# Designing a nanobody against a TatD-like exonuclease

The target is the 3'-5' ssDNA/RNA exonuclease TatD-like from Pecten maximus.

Target sequence: MRTQVQGDTRIVVSVGLHPHQVGEGQHLLPFLRCLDNSACGAFGEVGIDLTTNCTCRPRCRDPVACRRGQTEGQEVVLTTVLQRAVVKASLPLVLHCRDGGSGQAAASALKCIRQVPGATELVMHWHCFTGSVEQVQEWERYLPNLYLGVTALSLRTEASRRALREHDSGRLLLESDAPYLVPSGAGEGPNTPWLLGHVLRELAGLRGENPGQLAVVLNTNARRVYSLP

Starting nanobody, numbered sequentially rather than by an antibody scheme: QVQLQESGGGLVQAGGSLRLSCAASGSGIRIRFAGWYRQAPGKEREFVATITGSGSTYYADSVKGRFTISRDNAKNTVYLQMNSLKPEDTAVYYCAVLVSYESDPRYFDRYWGQGTQVTVSS

Predicted complex (target, then binder):
Amino acid sequence: MRTQVQGDTRIVVSVGLHPHQVGEGQHLLPFLRCLDNSACGAFGEVGIDLTTNCTCRPRCRDPVACRRGQTEGQEVVLTTVLQRAVVKASLPLVLHCRDGGSGQAAASALKCIRQVPGATELVMHWHCFTGSVEQVQEWERYLPNLYLGVTALSLRTEASRRALREHDSGRLLLESDAPYLVPSGAGEGPNTPWLLGHVLRELAGLRGENPGQLAVVLNTNARRVYSLP
Amino acid sequence: QVQLQESGGGLVQAGGSLRLSCAASGSGIRIRFAGWYRQAPGKEREFVATITGSGSTYYADSVKGRFTISRDNAKNTVYLQMNSLKPEDTAVYYCAVLVSYESDPRYFDRYWGQGTQVTVSS
């Protein structure tokens, strides 16, 4: 799975194992070999998704046991990826947290991170952030290098709008709704603001800031997080 | 600009010991993560050991109990003490670091050393 972060014209390749595939143990070994590839610029997307249904058909005979097994498998994979990220001298980790608003995925992910020695020091990209001020404050208590990924979805709920209104702009990343944000020749000077989507304009409006100035900060953040020039 | 100076490699008989050093030079830097990796001829580079800023350590199974990673923050130097060396430990050993800057802790860079040869004879 690839996550494109708006910034430089280069695209960072990341390697992840989607939470839906975690229940099949034979995927783990090939995935771990991909993580060890020296060309990989980030780990993820990986994390906790509590909105997934099991694959039992015609219907699930034991939904509680299936959910528990899926959740436990996601936590094992996340823990394994965290250990690999610490081992690989801290490539950024792209985190998936989805739970329909309960906050349980964010709490589970943070617990996993805190249990892996050194993992709280990793650069963390909270992908497609839809959390609350309270969740961000709790995460920041332990994660000094946390970045929030902003999409159109991030700007749709009151909780995440409140969090994003005053959050440190130096800890935000702009995520695109489209795969191609920066066409060839666009990386030169002041033309950068015209490449930004509606998400930038909505975020700047929410924050009472100039979109062009915010874009400069967000581009700088992406370059630092993903080691782009 | 940060530069890494690796030292301590060489030729040693099986059962012997070596200590590798990796010194990071640069103004106002702090090592956040550091690790040692190795590559034998015809093989992929593999993980050996990692130490975090807080001092947590990780080891590959093949070296656990024989190798010890440590750091000296005052010297921005990372060490790998290698004991009970085996011919299978023969490889080029690389230091890798993630550094941050005191002037702006949001800024960080990753560096690799040039490698140092370790040869273990039987």
């Amino acid at each position: 799975m690839r996550t494109q972060v708006q910034g430089d014209t280069r695209i960072v390749v990341s390697v992840g194992l989607h939470p839906h595939q975690v229940g099949e143990g034979q995927h783990l070994l090939p995935f771990l070999r991909c993580l060890d590839n020296s060309a990989c610029g980030a780990f993820g997307e990986v994390g906790i998704d509590l909105t997934t249904n099991c694959t039992c058909r015609p219907r699930c005979r034991d939904p509680v046991a299936c959910r528990r097994g899926q959740t436990e498998g996601q936590e094992v994979v996340l823990t394994t990826v965290l250990q690999r990220a610490v081992v690989k001298a801290s490539l950024p980790l792209v985190l998936h947290c989805r739970d329909g608003g309960s906050g349980q995925a964010a709490a589970s992910a943070l617990k996993c991170i805190r249990q892996v020695p050194g993992a709280t020091e990793l650069v963390m990209h909270w992908h497609c952030f839809t959390g609350s001020v309270e969740q961000v404050q709790e995460w920041e208590r332990y994660l000094p290098n946390l970045y929030l990924g902003v999409t159109a979805l991030s700007l749709r709920t009151e909780a995440s709008r409140r969090a994003l209104r005053e959050h440190d702009s130096g800890r935000l990343l702009l995520e695109s709704d489209a795969p191609y944000l920066v066409p060839s020749g666009a990386g030169e000077g002041p033309n950068t603001p015209w490449l930004l989507g509606h998400v930038l304009r909505e975020l700047a409006g929410l924050r009472g800031e100039n979109p062009g100035q915010l874009a400069v900060v967000l581009n700088t953040n992406a370059r630092r997080v993903y080691s782009l020039p | 600009q940060v530069q890494l100076q690796e030292s301590g490699g060489g030729l040693v008989q099986a059962g012997g010991s070596l200590r590798l050093s990796c010194a990071a030079s640069g103004s106002g830097i702090r090592i956040r993560f550091a690790g040692w990796y190795r590559q034998a001829p015809g093989k992929e580079r593999e993980f050996v050991a990692t130490i975090t800023g807080s001092g947590s350590t990780y080891y590959a199974d093949s070296v656990k109990g024989r190798f010890t990673i440590s750091r000296d923050n005052a010297k921005n130097t990372v060490y790998l003490q290698m004991n009970s060396l085996k011919p299978e430990d023969t490889a080029v050993y690389y230091c890798a670091v993630l550094v941050s800057y005191e002037s702006d802790p949001r800024y960080f860079d990753r560096y690799w050393g040039q490698g140092t040869q370790v040869t273990v004879s039987s």

All structures and binding changes described here are computed predictions, not experimental observations.

## The CDR loops

What happens when the nanobody takes T52->Q and Y58->I in CDR2, together with R106->Y in CDR3? The starting design, our first reference, cannot be placed reliably on the target, so the old residues have no contacts to describe. Predicted affinity decreases, and the mutations are dropped. The variant's placement is also uncertain, leaving no structural explanation.

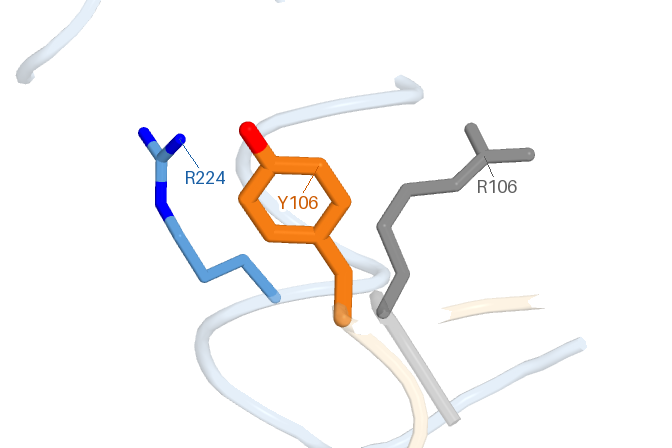
R106->Y near target R224, with the old binder overlaid on the new pose, the old side chain in gray, the new one in orange and the target residue in blue. Only one of the repeated predictions is pictured each time, with dashes for its possible hydrogen bonds; the text follows the consensus of the predictions, so the two can differ.

How does F33->I in CDR1 fare on its own? Again, the old residue has no dependable contacts. This mutation is predicted to strengthen binding greatly, and the variant becomes the reference. The nanobody now has a defined position, with I33 resting against target V86 and E121 and making a backbone hydrogen bond to E121. A compact, branched side chain probably fits here better than a bulky ring.

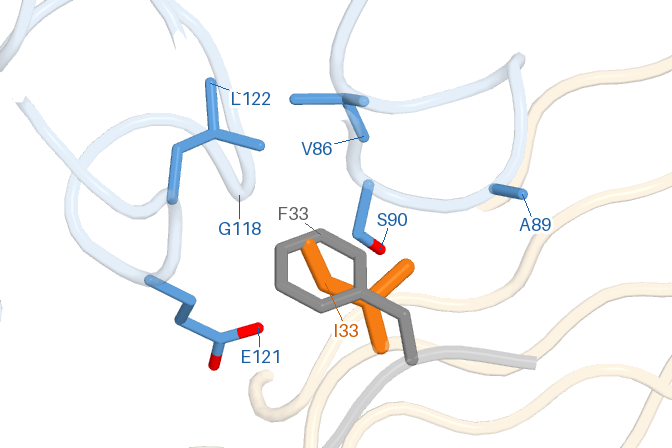
F33->I among target V86, A89, S90, G118, E121 and L122.

## Around target E121

What does F108->R do in CDR3? The phenylalanine lies against target E121 and N145. Predicted affinity increases, so R108 is carried forward. Arginine keeps both contacts, reaches target P144 and forms a salt bridge with E121. That charge pairing seems to outweigh the loss of the backbone hydrogen bonds from binder I33 and G53 to E121.

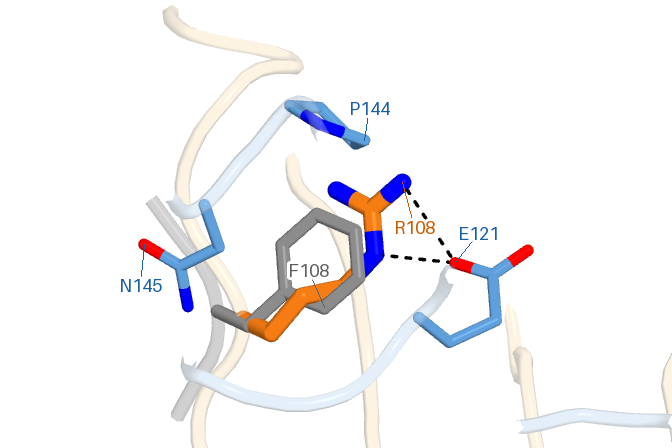
F108->R beside target E121, P144 and N145.

What if R32->E reverses a charge in CDR1? R32 touches target E121 and forms its own salt bridge with it. The reversal is predicted to weaken binding, and R32 stays. The new glutamate still lies against E121, so the likely cause is that repulsion between like charges replaces an attraction.

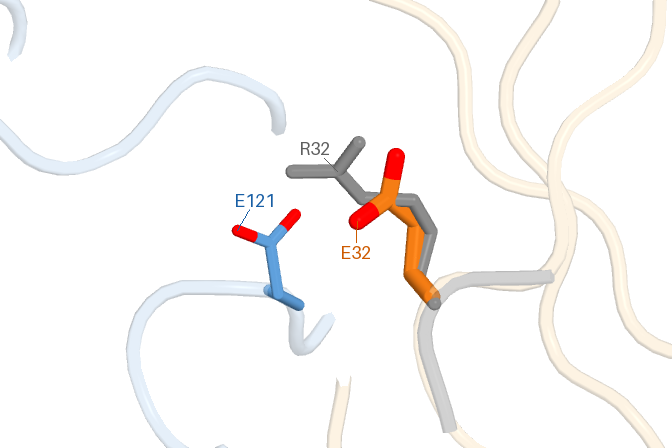
R32->E next to target E121.

## Across the interface, from V86 to R224

How does the design respond to I33->T, A96->M and D109->G together? In the reference, I33 contacts target V86, G118 and E121. In CDR3, A96 just grazes target A89, and D109 forms a salt bridge with target R224. Predicted affinity decreases sharply, and none of the mutations is kept. The variant no longer has a reliable position on the target. Lost nonpolar contact at 33, crowding at 96 and the missing charge at 109 are all plausible causes, but their effects cannot be separated.

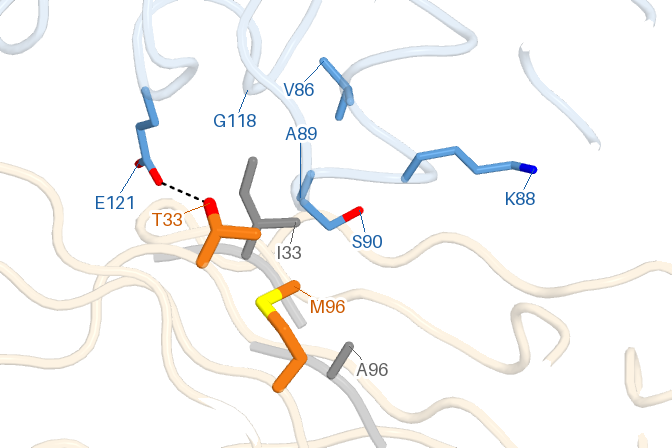
I33->T and A96->M with target V86, K88, A89, S90, G118 and E121.

What comes of three conservative mutations, T52->V, S56->T and D104->E? In CDR2, T52 touches target G118 and S56 touches target P117, while D104 in CDR3 has no lasting partner. The combination is predicted to strengthen binding, and all three enter the reference. V52 covers both P117 and G118, T56 stays against P117, and E104 forms a salt bridge with target R224. Valine may suit this nonpolar patch, and glutamate's extra carbon may bring its charge within reach, though no single mutation can be given the credit.

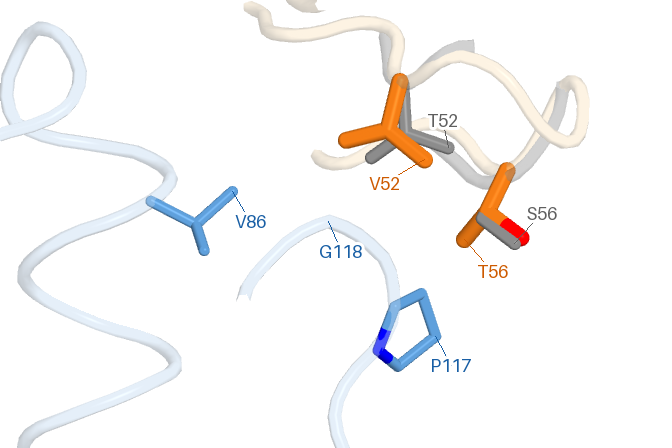
T52->V and S56->T near target V86, P117 and G118.

## The arginines facing E121

What is the effect of R108->Y? R108 lies against target E121, P144 and N145, pairing its charge with E121. Predicted affinity decreases, so arginine remains. Tyrosine touches the same residues but offers E121 a hydrogen bond in place of the salt bridge, and binder E104 also loses its bridge to target R224. As with phenylalanine, a ring appears unable to make up for the positive charge.

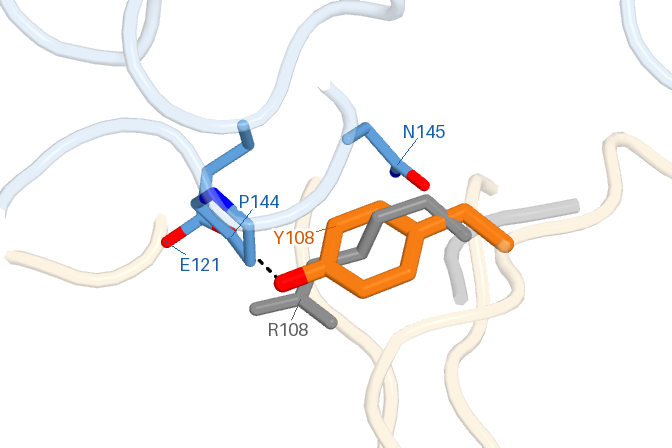
R108->Y beside target E121, P144 and N145.

And what about R32->S at the other arginine? The long side chain of R32 supplies both packing and a salt bridge to target E121. Serine is predicted to weaken binding and is not adopted. It hydrogen-bonds to E121, as does the backbone of binder G53, and binder R106 gains a salt bridge with target D168. However, binder R108 loses its bridge to E121 and its contact with target P144, and binder E104 loses its bridge to target R224. The cost probably reflects these wider shifts as well as the missing charge.

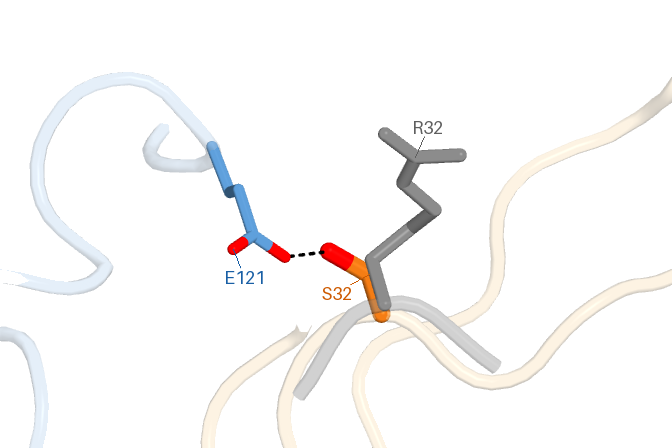
R32->S next to target E121.

## The target surface from Q83 to N145

Does ring size matter when CDR2 takes Y58->W? Y58 rests on target Q83 and V87 and hydrogen-bonds to the backbone of target P117. Predicted affinity is essentially unchanged, and the reference keeps Y58. Tryptophan touches target Q83, V86, V87 and P117 but lacks the hydrogen bond. Binder I33 and R110 gain contacts with target V86 and P92, respectively, while binder Y37 loses its packing against V87. The gains and losses seem to cancel.

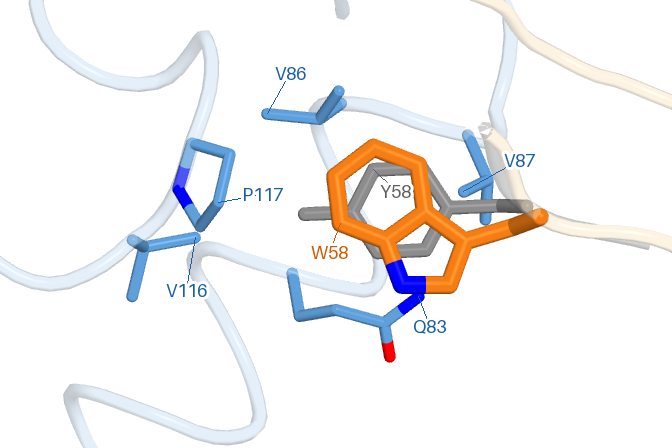
Y58->W among target Q83, V86, V87, V116 and P117.

How does an aliphatic side chain perform in R108->L? The arginine spans target E121, P144 and N145, with its salt bridge to E121. With leucine, predicted affinity decreases, and the reference stands. L108 reaches only N145. Elsewhere, binder Y58 gains contact with target V86, but binder I33 leaves target G118 and the salt bridge from binder E104 to target R224 is lost. Position 108 appears to need both length and charge.

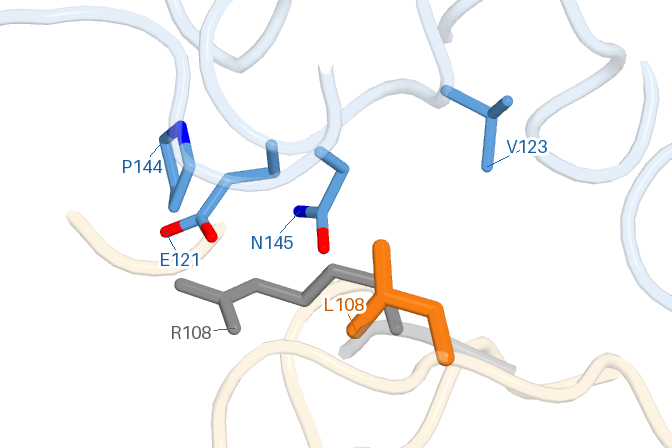
R108->L with target E121, V123, P144 and N145.

What follows from L98->P near the start of CDR3? L98 sits against target S90 and E121. The mutation is predicted to weaken binding severely, so leucine is retained. The variant cannot be positioned with any certainty. Proline restricts the backbone and lacks an amide hydrogen, so it may distort the base of the loop as well as remove leucine's contacts.

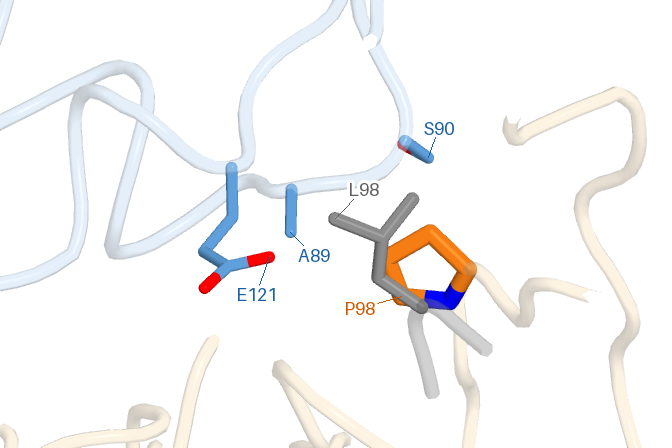
L98->P near target A89, S90 and E121.

## CDR3 at target R171

What does exchanging one positive residue for another, R106->K, accomplish? R106 makes a backbone hydrogen bond to target R171. Predicted affinity holds about steady, and R106 stays in the reference. Lysine preserves that bond and adds contact with target P144. A bond made through the backbone need not depend on the side chain, which may explain the tolerance.

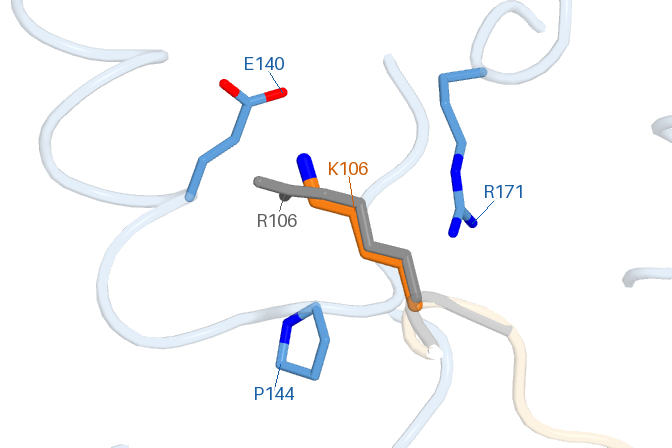
R106->K with target E140, P144 and R171.

How do R106->Y and Y107->P behave alongside the reversion V52->T? V52 touches target P117 and G118, R106 has its backbone bond to target R171, and Y107 lies against target R171 and R224. There is a large decrease in predicted affinity, and the set is discarded. T52 keeps only G118 and P107 only R224, whereas Y106 retains the backbone bond and packs against target P144 and R171. Reduced contact at 52 and 107, or a loop constrained by proline, could be responsible, but this variant does not tell them apart.

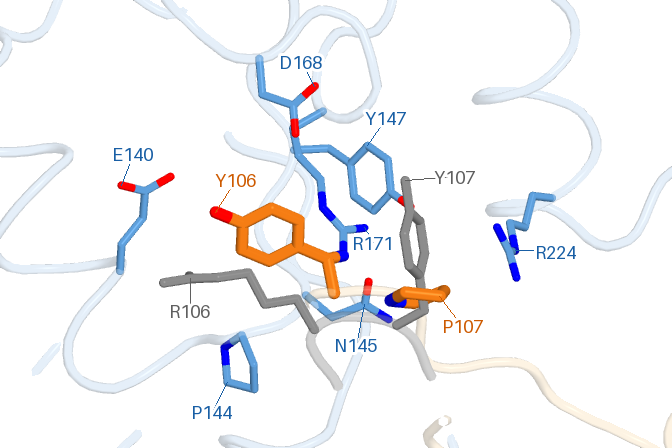
R106->Y and Y107->P among target E140, P144, N145, Y147, D168, R171 and R224.

## CDR1 and the base of CDR3

What results from combining R32->S, I33->L and L98->M? All three old residues touch target E121, with R32 forming a salt bridge; I33 also meets target G118, and L98 meets target S90. Together the mutations are predicted to weaken binding greatly, and the reference is unchanged. S32 touches E121 without a salt bridge, L33 keeps isoleucine's partners, and M98 retains only S90. Binder Y58 gains contact with target V86 and binder R106 bridges to target D168, while binder E104 loses its bridge to target R224. Because R32->S alone costs less, one or both of the other mutations probably add to the loss.

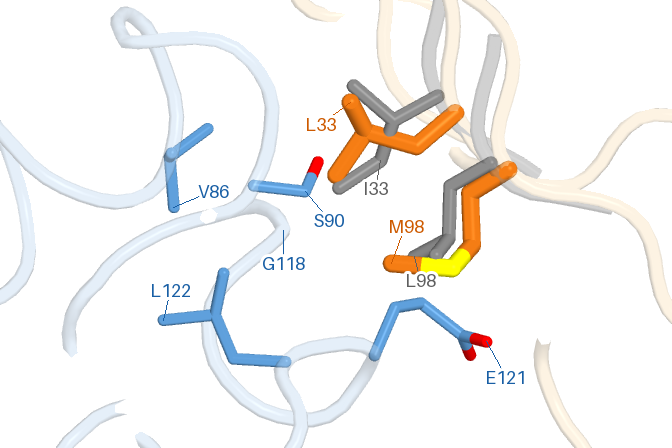
I33->L and L98->M with target V86, S90, G118, E121 and L122.

## The whole interface

The best design carries F33->I, T52->V, S56->T, D104->E and F108->R. Its predicted affinity is far higher than that of the start, and its interface is modelled with confidence.

Final nanobody: QVQLQESGGGLVQAGGSLRLSCAASGSGIRIRIAGWYRQAPGKEREFVATIVGSGTTYYADSVKGRFTISRDNAKNTVYLQMNSLKPEDTAVYYCAVLVSYESEPRYRDRYWGQGTQVTVSS

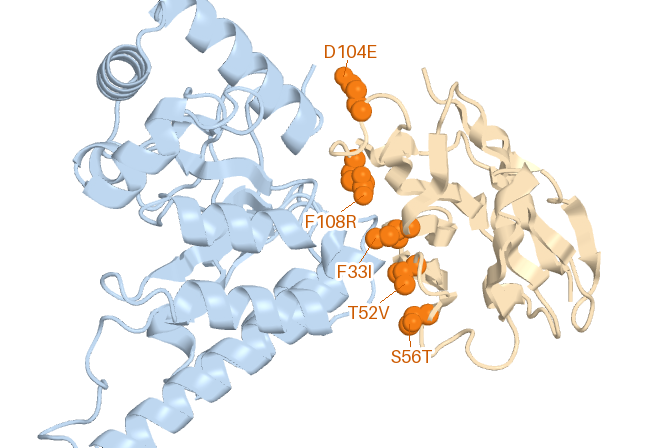
The final complex, with the target in pale blue, the binder in pale orange and the side chains that differ from the start as orange spheres.

The predictions favor a binder that surrounds target E121 with long, positive side chains at 32 and 108, supported by isoleucine at 33 and leucine at 98. Opposite target R224, the favored design has acidic residues at 104 and 109, with Y107 lying against both R171 and R224. In CDR2, small branched residues at 52 and 56 cover the target's P117 and G118. The evidence for 52, 56, 104, 107 and 109 comes only from combined mutations.

Position 58 accepts tyrosine or tryptophan, and 106 accepts arginine or lysine. Binder Y37, F47, T50, R110 and W112 complete the modelled interface around target V87, A89 and S90, although no variant tests them.

The predictions argue against removing either positive charge beside target E121, placing an acid at 32, restoring phenylalanine at 33 or putting proline at 98. With less certainty, they also discourage proline at 107 and the loss of the acid at 109.